Biochemist: A lysine in a short helical stretch of our target, the guanine nucleotide exchange factor MSS4 homolog from Mandibulata, is surrounded by loops of the starting antibody Fv.

The target sequence is: MDINNTSIPESDNDEGLIKNGRNALIVRCQRCQSSIIRPGKAVYVLKQHFLPYMKPKTDSNDPAGGEVIPKFWQVDDIYEFENVGFSNTVGSTKYLTCADCEIGPIGIHDTSSKISYVALDRVKYQ

The starting Fv is: VH: QVQLVQSGAEVKKPGASVKVSCKASGYDFTFNPFHWVRQAPGQGLEWMGRINANNGKTKYAPRLQDRVTMTRDTSTSTVYMELSSLRSEDTAVYYCARQNKLSLEFELYWGQGTTVTVSS VL: DVVMTQSPLSLPVTLGQPASISCKSSQSIVWFGLFSQLNWFQQRPGQSPRRLIYEASNRASGVPDRFSGSGSGTDFTLKISRVEAEDVGVYYCMQTFPFPGTFGQGTRLEIK

Predicted structure:
Amino acid sequence: MDINNTSIPESDNDEGLIKNGRNALIVRCQRCQSSIIRPGKAVYVLKQHFLPYMKPKTDSNDPAGGEVIPKFWQVDDIYEFENVGFSNTVGSTKYLTCADCEIGPIGIHDTSSKISYVALDRVKYQ
Amino acid sequence: QVQLVQSGAEVKKPGASVKVSCKASGYDFTFNPFHWVRQAPGQGLEWMGRINANNGKTKYAPRLQDRVTMTRDTSTSTVYMELSSLRSEDTAVYYCARQNKLSLEFELYWGQGTTVTVSS
Amino acid sequence: DVVMTQSPLSLPVTLGQPASISCKSSQSIVWFGLFSQLNWFQQRPGQSPRRLIYEASNRASGVPDRFSGSGSGTDFTLKISRVEAEDVGVYYCMQTFPFPGTFGQGTRLEIK
Repeated sequence: MDINNTSIPESDNDEGLIKNGRNALIVRCQRCQSSIIRPGKAVYVLKQHFLPYMKPKTDSNDPAGGEVIPKFWQVDDIYEFENVGFSNTVGSTKYLTCADCEIGPIGIHDTSSKISYVALDRVKYQ
Repeated sequence: QVQLVQSGAEVKKPGASVKVSCKASGYDFTFNPFHWVRQAPGQGLEWMGRINANNGKTKYAPRLQDRVTMTRDTSTSTVYMELSSLRSEDTAVYYCARQNKLSLEFELYWGQGTTVTVSS
Repeated sequence: DVVMTQSPLSLPVTLGQPASISCKSSQSIVWFGLFSQLNWFQQRPGQSPRRLIYEASNRASGVPDRFSGSGSGTDFTLKISRVEAEDVGVYYCMQTFPFPGTFGQGTRLEIK
């Protein structure tokens, strides 16, 4: 899906992450650096969504809590992901994780629209 | 329809190695992890490890990590499990299983199993 | 490693009667505070295992509705509302959080 420039603000954070409204760099797992999204495959969007705090799957359980995340990489086709896993569904949403180390949630997948969103602040860049 | 076809039965002596193959068909091989699970005669199931067919990364059960190696060949849609320094206690049926990580159904498909017998 | 303890280990059941199998984990297996990472597998004689239940209570595709799972945290139960002859086999629970994944010892279901 093409997104014109009028929907893609860079004013708050111009750290070289966004080029032509898309991810300029490989999006990687914060813990194991596995590739999640190749360059240019996601669209930068502003979106308010609550996510539980991140935890690696090797940790013991912790009480639920989270934060509202404002910045996402939008991925319209789940086959553009390289190493993403999905949780079971909560309402119309699945959580995304790293497929290799299973840390997450790094984002959400909306089962009705089939669009996925990866939080900018929950991933790492080259 | 997803099929996992494993290599045939093997008889090995203690101290040898065995390499079991698992060929996948009917889907995108590189997108999904493969697991290996074994079952000694009359015993329960033991998870051995998994391999990410896309990038080749592995995670092994700690009890086996010094002796197990998992690899894949994307050109033949095949994953391999190699177990070295075999002991009689490694006599088991070895299963490969695939979980579709991007399937919204969490489906799990199993191979038919490969009997490995370790005897002197 | 998380120890998964099943009871009973042997379960003789009369055809048409209910069956219940318990599985207890040595620590909580709840992922993201929401998802009990507990699977139930059935292994019929001479066959590969088959997943019945994932995430404690969700039936896998093609699994009859007489199978149900319940529980959370550390205590889980598989129920068969009416046992049929085809249900003979060994049933395993398995946790997948935290790493590494571990199985229970198995429960052999037999028709008496």

How do the two meet?

Structural biologist: All structures and binding outcomes here are computational predictions, not measurements. HC and LC mark the antibody's heavy and light chains, each numbered sequentially. That lysine, target Lys57, meets LC Trp31, Gln37, Thr96 and Phe97, while HC CDR2 gathers around target Asp100.

Biochemist: How does HC N52V/N55L compare with that parent sequence?

Structural biologist: It is a poorer predicted binder. Both CDR2 asparagines hydrogen-bond to target Asp100, and HC Asn52 also bonds to target Asn83. Valine and leucine side chains cannot do that, which plausibly explains the decline, but the mutant cannot be placed reliably and neither substitution can be blamed alone.

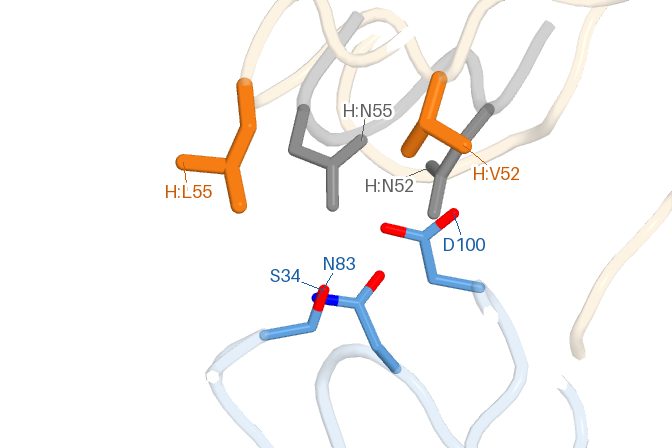
HC N52V/N55L is shown near target Ser34, Asn83 and Asp100, with old side chains gray, new ones orange and target residues blue. Dashes in these pictures mark polar contacts in a single prediction; some don't hold up in repeat predictions, and the text doesn't count them.

Biochemist: What about LC S28L/P98D?

Structural biologist: This pair is expected to enhance affinity greatly, and the mutant becomes the parent sequence. In CDR1, LC Ser28 has no stable partner, whereas leucine rests against target Asn61. In CDR3, LC Asp98 lies against target Thr58, as the proline does. LC Phe32 also gains backbone hydrogen bonds to target Ser60, suggesting a better-seated CDR1.

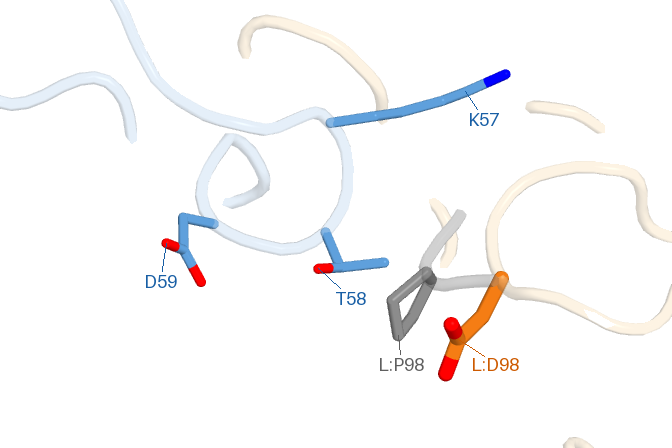
LC P98D is shown with target Lys57, Thr58 and Asp59.

Biochemist: And LC L28S, restoring the serine alone?

Structural biologist: By the model, it is far less likely to bind, so leucine stays. Serine only grazes target Asn61, and backbone bonds from LC Val30 to target Asn61 and LC Phe32 to target Ser60 disappear. This isolates the contribution of LC Leu28, whose larger side chain probably steadies the loop against the target.

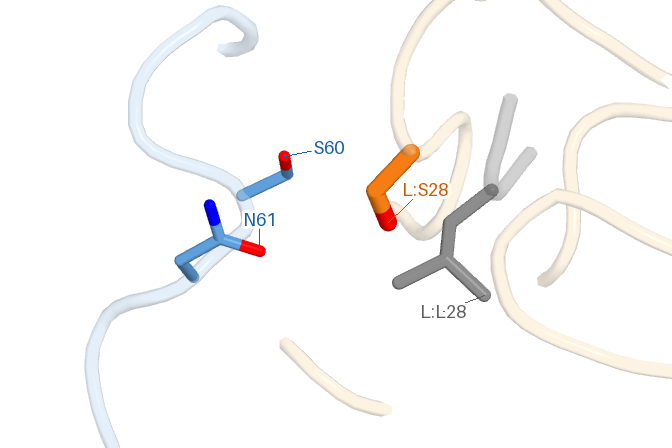
LC L28S appears beside target Ser60 and Asn61.

Biochemist: What happens with LC G33T/D98S?

Structural biologist: Predicted affinity falls sharply. In the parent sequence, LC Gly33 bonds backbone to backbone with target Ser60, and LC Asp98 touches target Thr58. Branched threonine may disfavor a turn that glycine allows, but that is conjecture, since the substitutions come together and the mutant has no dependable modelled arrangement.

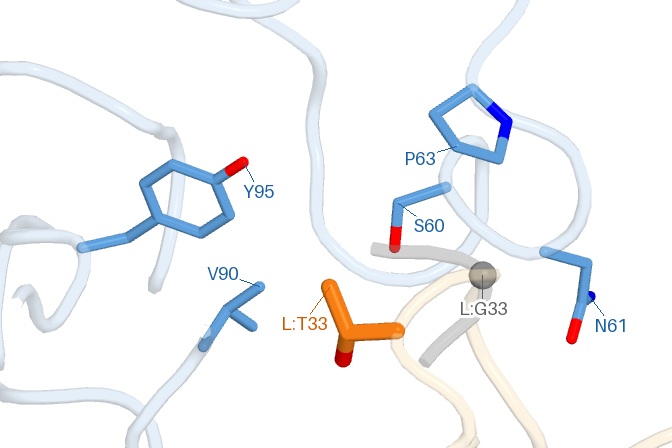
LC G33T is overlaid on the parent sequence's pose, near target Ser60, Asn61 and Pro63.

Biochemist: How does LC F32L fare?

Structural biologist: It is expected to reduce affinity. The phenylalanine nestles among target Ser87, Tyr95, Thr97, Gly104 and Pro105, whereas leucine keeps only Pro105. The backbone bonds from LC positions 32 and 33 to target Ser60 go too. Hydrophobicity alone seems insufficient where a broad, flat ring fits.

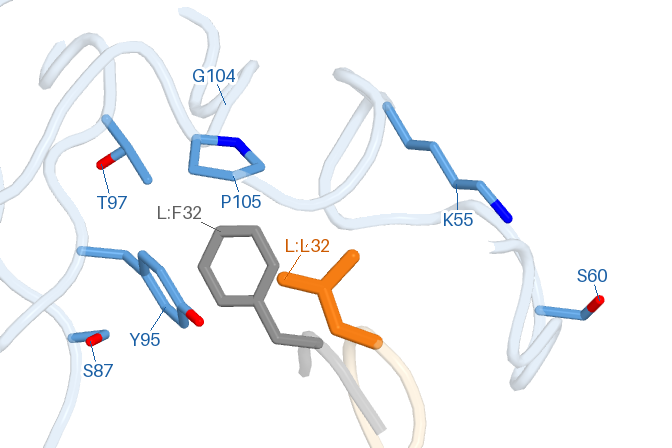
LC F32L is drawn with target residues including Ser87, Tyr95, Thr97 and Pro105.

Biochemist: And its neighbors, LC V30S/W31Y?

Structural biologist: That mutant is a far poorer predicted binder. LC Val30 offers its backbone to target Asn61, while LC Trp31 spans target Lys57, Ser87 and Thr97. Tyrosine's smaller ring may cover less surface, and serine may loosen the loop, but the mutant's placement is too uncertain to assign new contacts.

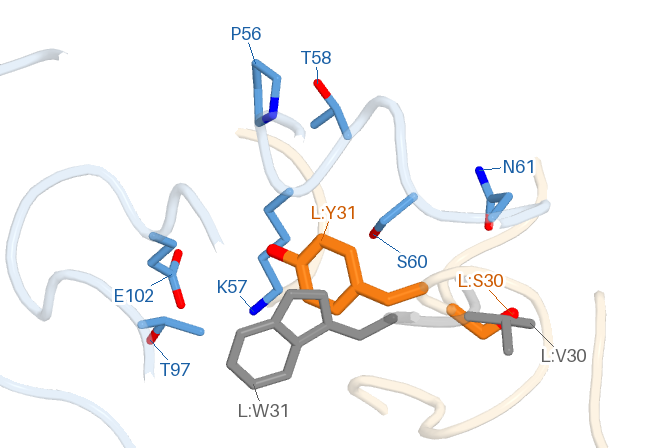
LC V30S/W31Y is superimposed on the parent sequence's pose, near target Lys57, Asn61 and Thr97.

Biochemist: What does LC F35I do?

Structural biologist: A large loss of affinity is predicted. The ring lies along target Ser87, Asn88, Thr89 and Val90, while isoleucine merely brushes Ser87 and Asn88. Backbone bonds to target Ser60 and Asn61 are also lost, so this aromatic may help position the whole of LC CDR1.

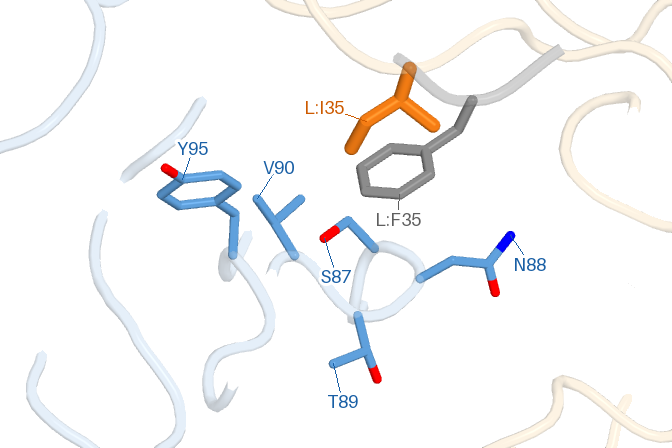
LC F35I is shown with target Ser87 through Val90 and Tyr95.

Biochemist: What about LC G101R, in CDR3?

Structural biologist: It is a better predicted binder and becomes the parent sequence. Glycine makes no lasting contact, but arginine reaches target Glu102 to form a salt bridge. It also approaches the positive charge of target Lys57, a repulsion that the gains apparently outweigh. Elsewhere, the LC Leu28 and Ile29 backbones gain bonds to target Asn61.

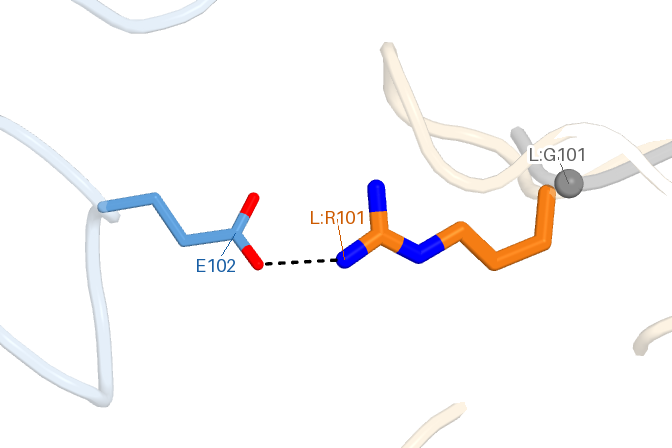
LC G101R appears with target Glu102.

Biochemist: And HC L102V together with LC F35Q?

Structural biologist: The model makes binding much less likely. In CDR3, HC position 102 trades target Phe86 for Ile78. LC Gln35 hardly reaches target Asn88, where phenylalanine covers Ser87, Asn88, Val90 and Tyr95. Losing that ring fits the LC F35I result, though the HC substitution may contribute.

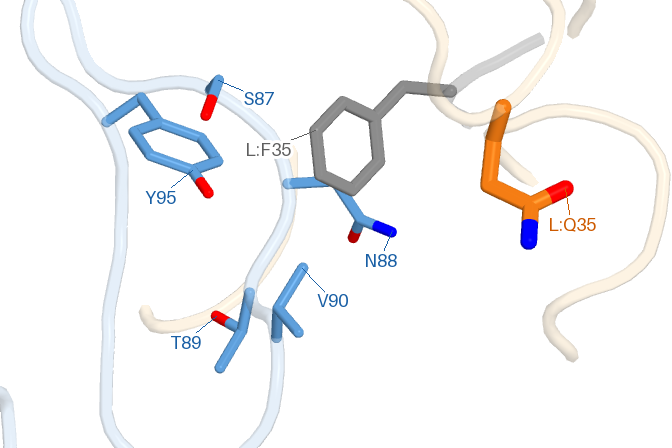
LC F35Q is drawn beside target Ser87 through Val90 and Tyr95.

Biochemist: How does HC N52W come out?

Structural biologist: Reduced affinity is expected. Tryptophan leans on target Ala99 and Asp100 and still hydrogen-bonds to Asp100, but lacks asparagine's bond to target Asn83. Together with the earlier valine-containing mutant, this suggests a preference for a compact polar group that bridges both partners.

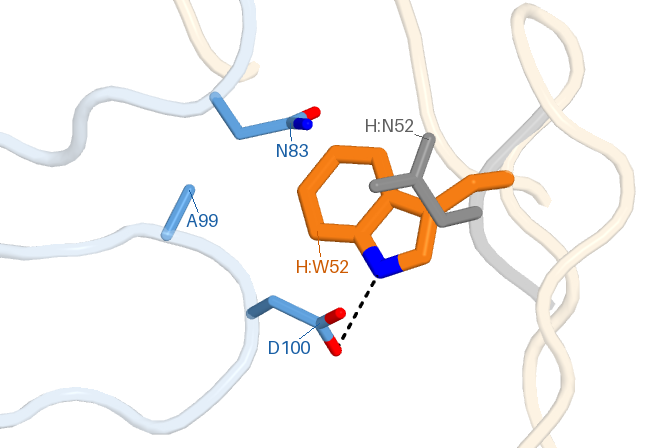
HC N52W is shown with target Asn83, Ala99 and Asp100.

Biochemist: What of HC K101R, in CDR3?

Structural biologist: Predicted binding is essentially unchanged, so lysine stays. Lysine skims target Asn83 through Phe86, and arginine just as lightly meets target Glu82, Asn83, Val84 and Ala99. One loosely engaged cation seems as good as another.

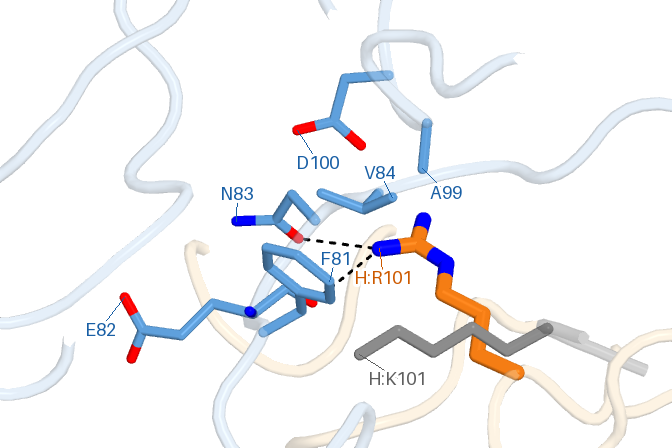
HC K101R appears near target Glu82, Asn83, Val84 and Ala99.

Biochemist: And HC N54H with LC G33S?

Structural biologist: That is a poorer predicted binder. HC His54 contacts target Glu82 in place of asparagine's hydrogen bond to target Asn83. LC Ser33 loses glycine's backbone bond to target Ser60 and only grazes target Asp62. Either loss could matter; both mutants replacing this glycine decline, but neither isolates it.

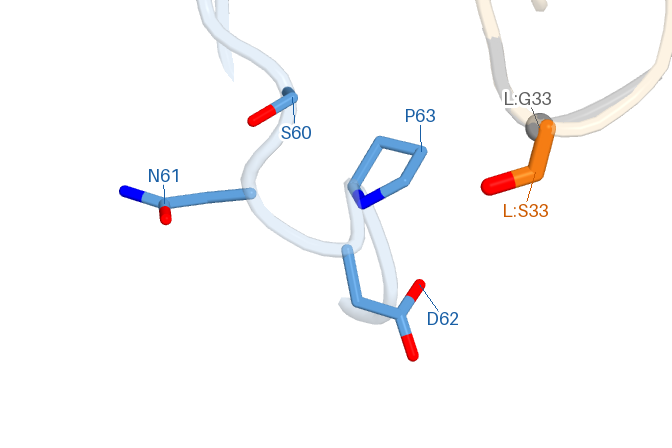
LC G33S is shown with target Ser60 through Pro63.

Biochemist: What does HC P33I do in CDR1?

Structural biologist: It is far more likely to bind, by the model, and becomes the parent sequence. Proline has no consistent contact and isoleucine scarcely reaches target Ala99, so direct contact does not explain so large a gain. Replacing proline may let neighboring loops settle: HC Asn54 now presses against target Asn83, HC Lys57 against target Asp100, and HC Lys101 bonds to the target Glu82 backbone.

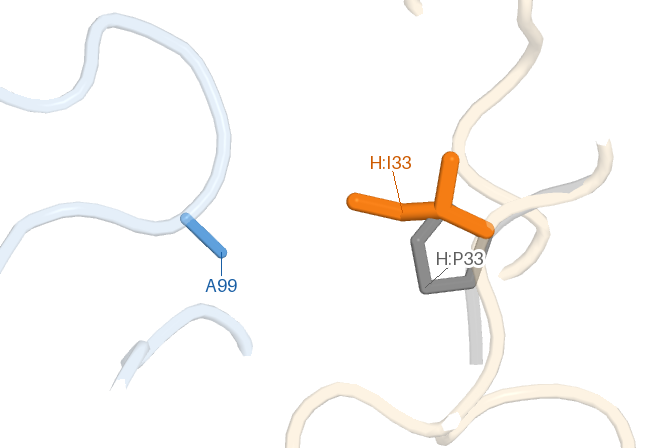
HC P33I is drawn beside target Ala99.

Biochemist: How about LC F97Y?

Structural biologist: Expected affinity stays about level, and phenylalanine is retained. Both rings sit against target Lys57, Thr58 and Asn61. Tyrosine adds hydrogen bonds to Asn61 and the backbones of Lys57 and Thr58, but these may only repay the cost of taking its hydroxyl out of water.

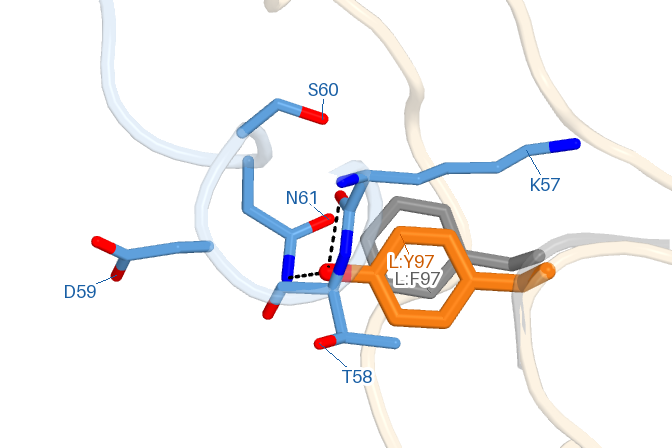
LC F97Y appears with target Lys57 through Asn61.

Biochemist: And HC K101I?

Structural biologist: It is neither a better nor a poorer predicted binder, so lysine remains. In this parent sequence, lysine bonds to target Asn83 and the Glu82 backbone and touches Ala99. Isoleucine gives up those bonds but fits against Asn83 and Ala99. Positive charge therefore appears dispensable here.

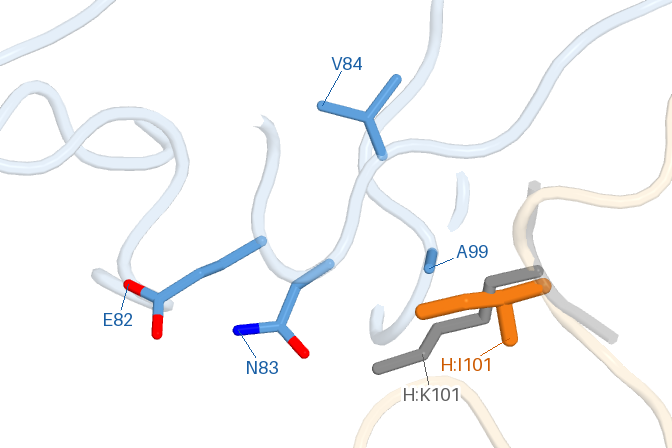
HC K101I is shown near target Glu82, Asn83, Val84 and Ala99.

Biochemist: Which design ranks best overall?

Structural biologist: The one carrying HC P33I and LC S28L/P98D/G101R, a far better predicted binder than the start, with a confidently modelled interface.

Its sequence is: VH: QVQLVQSGAEVKKPGASVKVSCKASGYDFTFNIFHWVRQAPGQGLEWMGRINANNGKTKYAPRLQDRVTMTRDTSTSTVYMELSSLRSEDTAVYYCARQNKLSLEFELYWGQGTTVTVSS VL: DVVMTQSPLSLPVTLGQPASISCKSSQLIVWFGLFSQLNWFQQRPGQSPRRLIYEASNRASGVPDRFSGSGSGTDFTLKISRVEAEDVGVYYCMQTFDFPRTFGQGTRLEIK

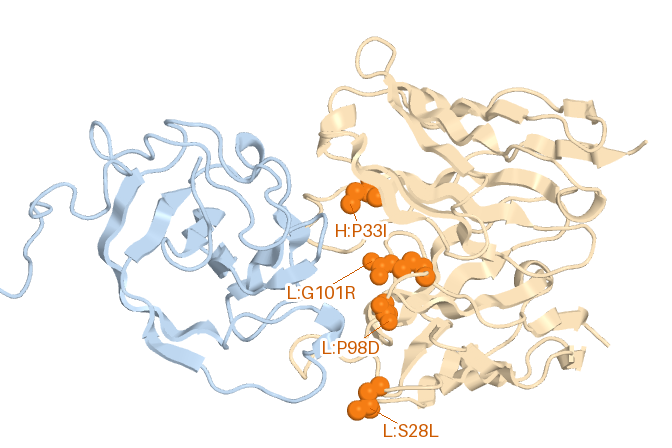
The whole final complex is shown with the target pale blue, the binder pale orange and side chains that differ from the start as orange spheres.

Biochemist: So what does this target want from a binder?

Structural biologist: The predictions favor an aromatic LC CDR1, with Phe32 against the target's Tyr95 and Pro105 patch, Phe35 along target Ser87 to Val90, and probably Trp31 beside target Lys57. They also favor LC Leu28 against target Asn61, backbone bonds to target Ser60, and LC Arg101 paired with target Glu102. On HC, they prefer isoleucine to proline at position 33, and compact hydrogen-bonding side chains, particularly Asn52, facing target Asn83 and Asp100.

HC position 101 accepts lysine, arginine or isoleucine, and LC position 97 takes phenylalanine or tyrosine, so extra hydrogen bonds need not improve predicted affinity. The predictions argue against replacing LC Phe32 or Phe35 with smaller nonaromatic residues, shrinking LC Leu28 to serine, or enlarging HC Asn52 to tryptophan. Less certainly, because the evidence comes from paired substitutions, they discourage adding a side chain at LC Gly33 or making the HC CDR2 asparagines hydrophobic.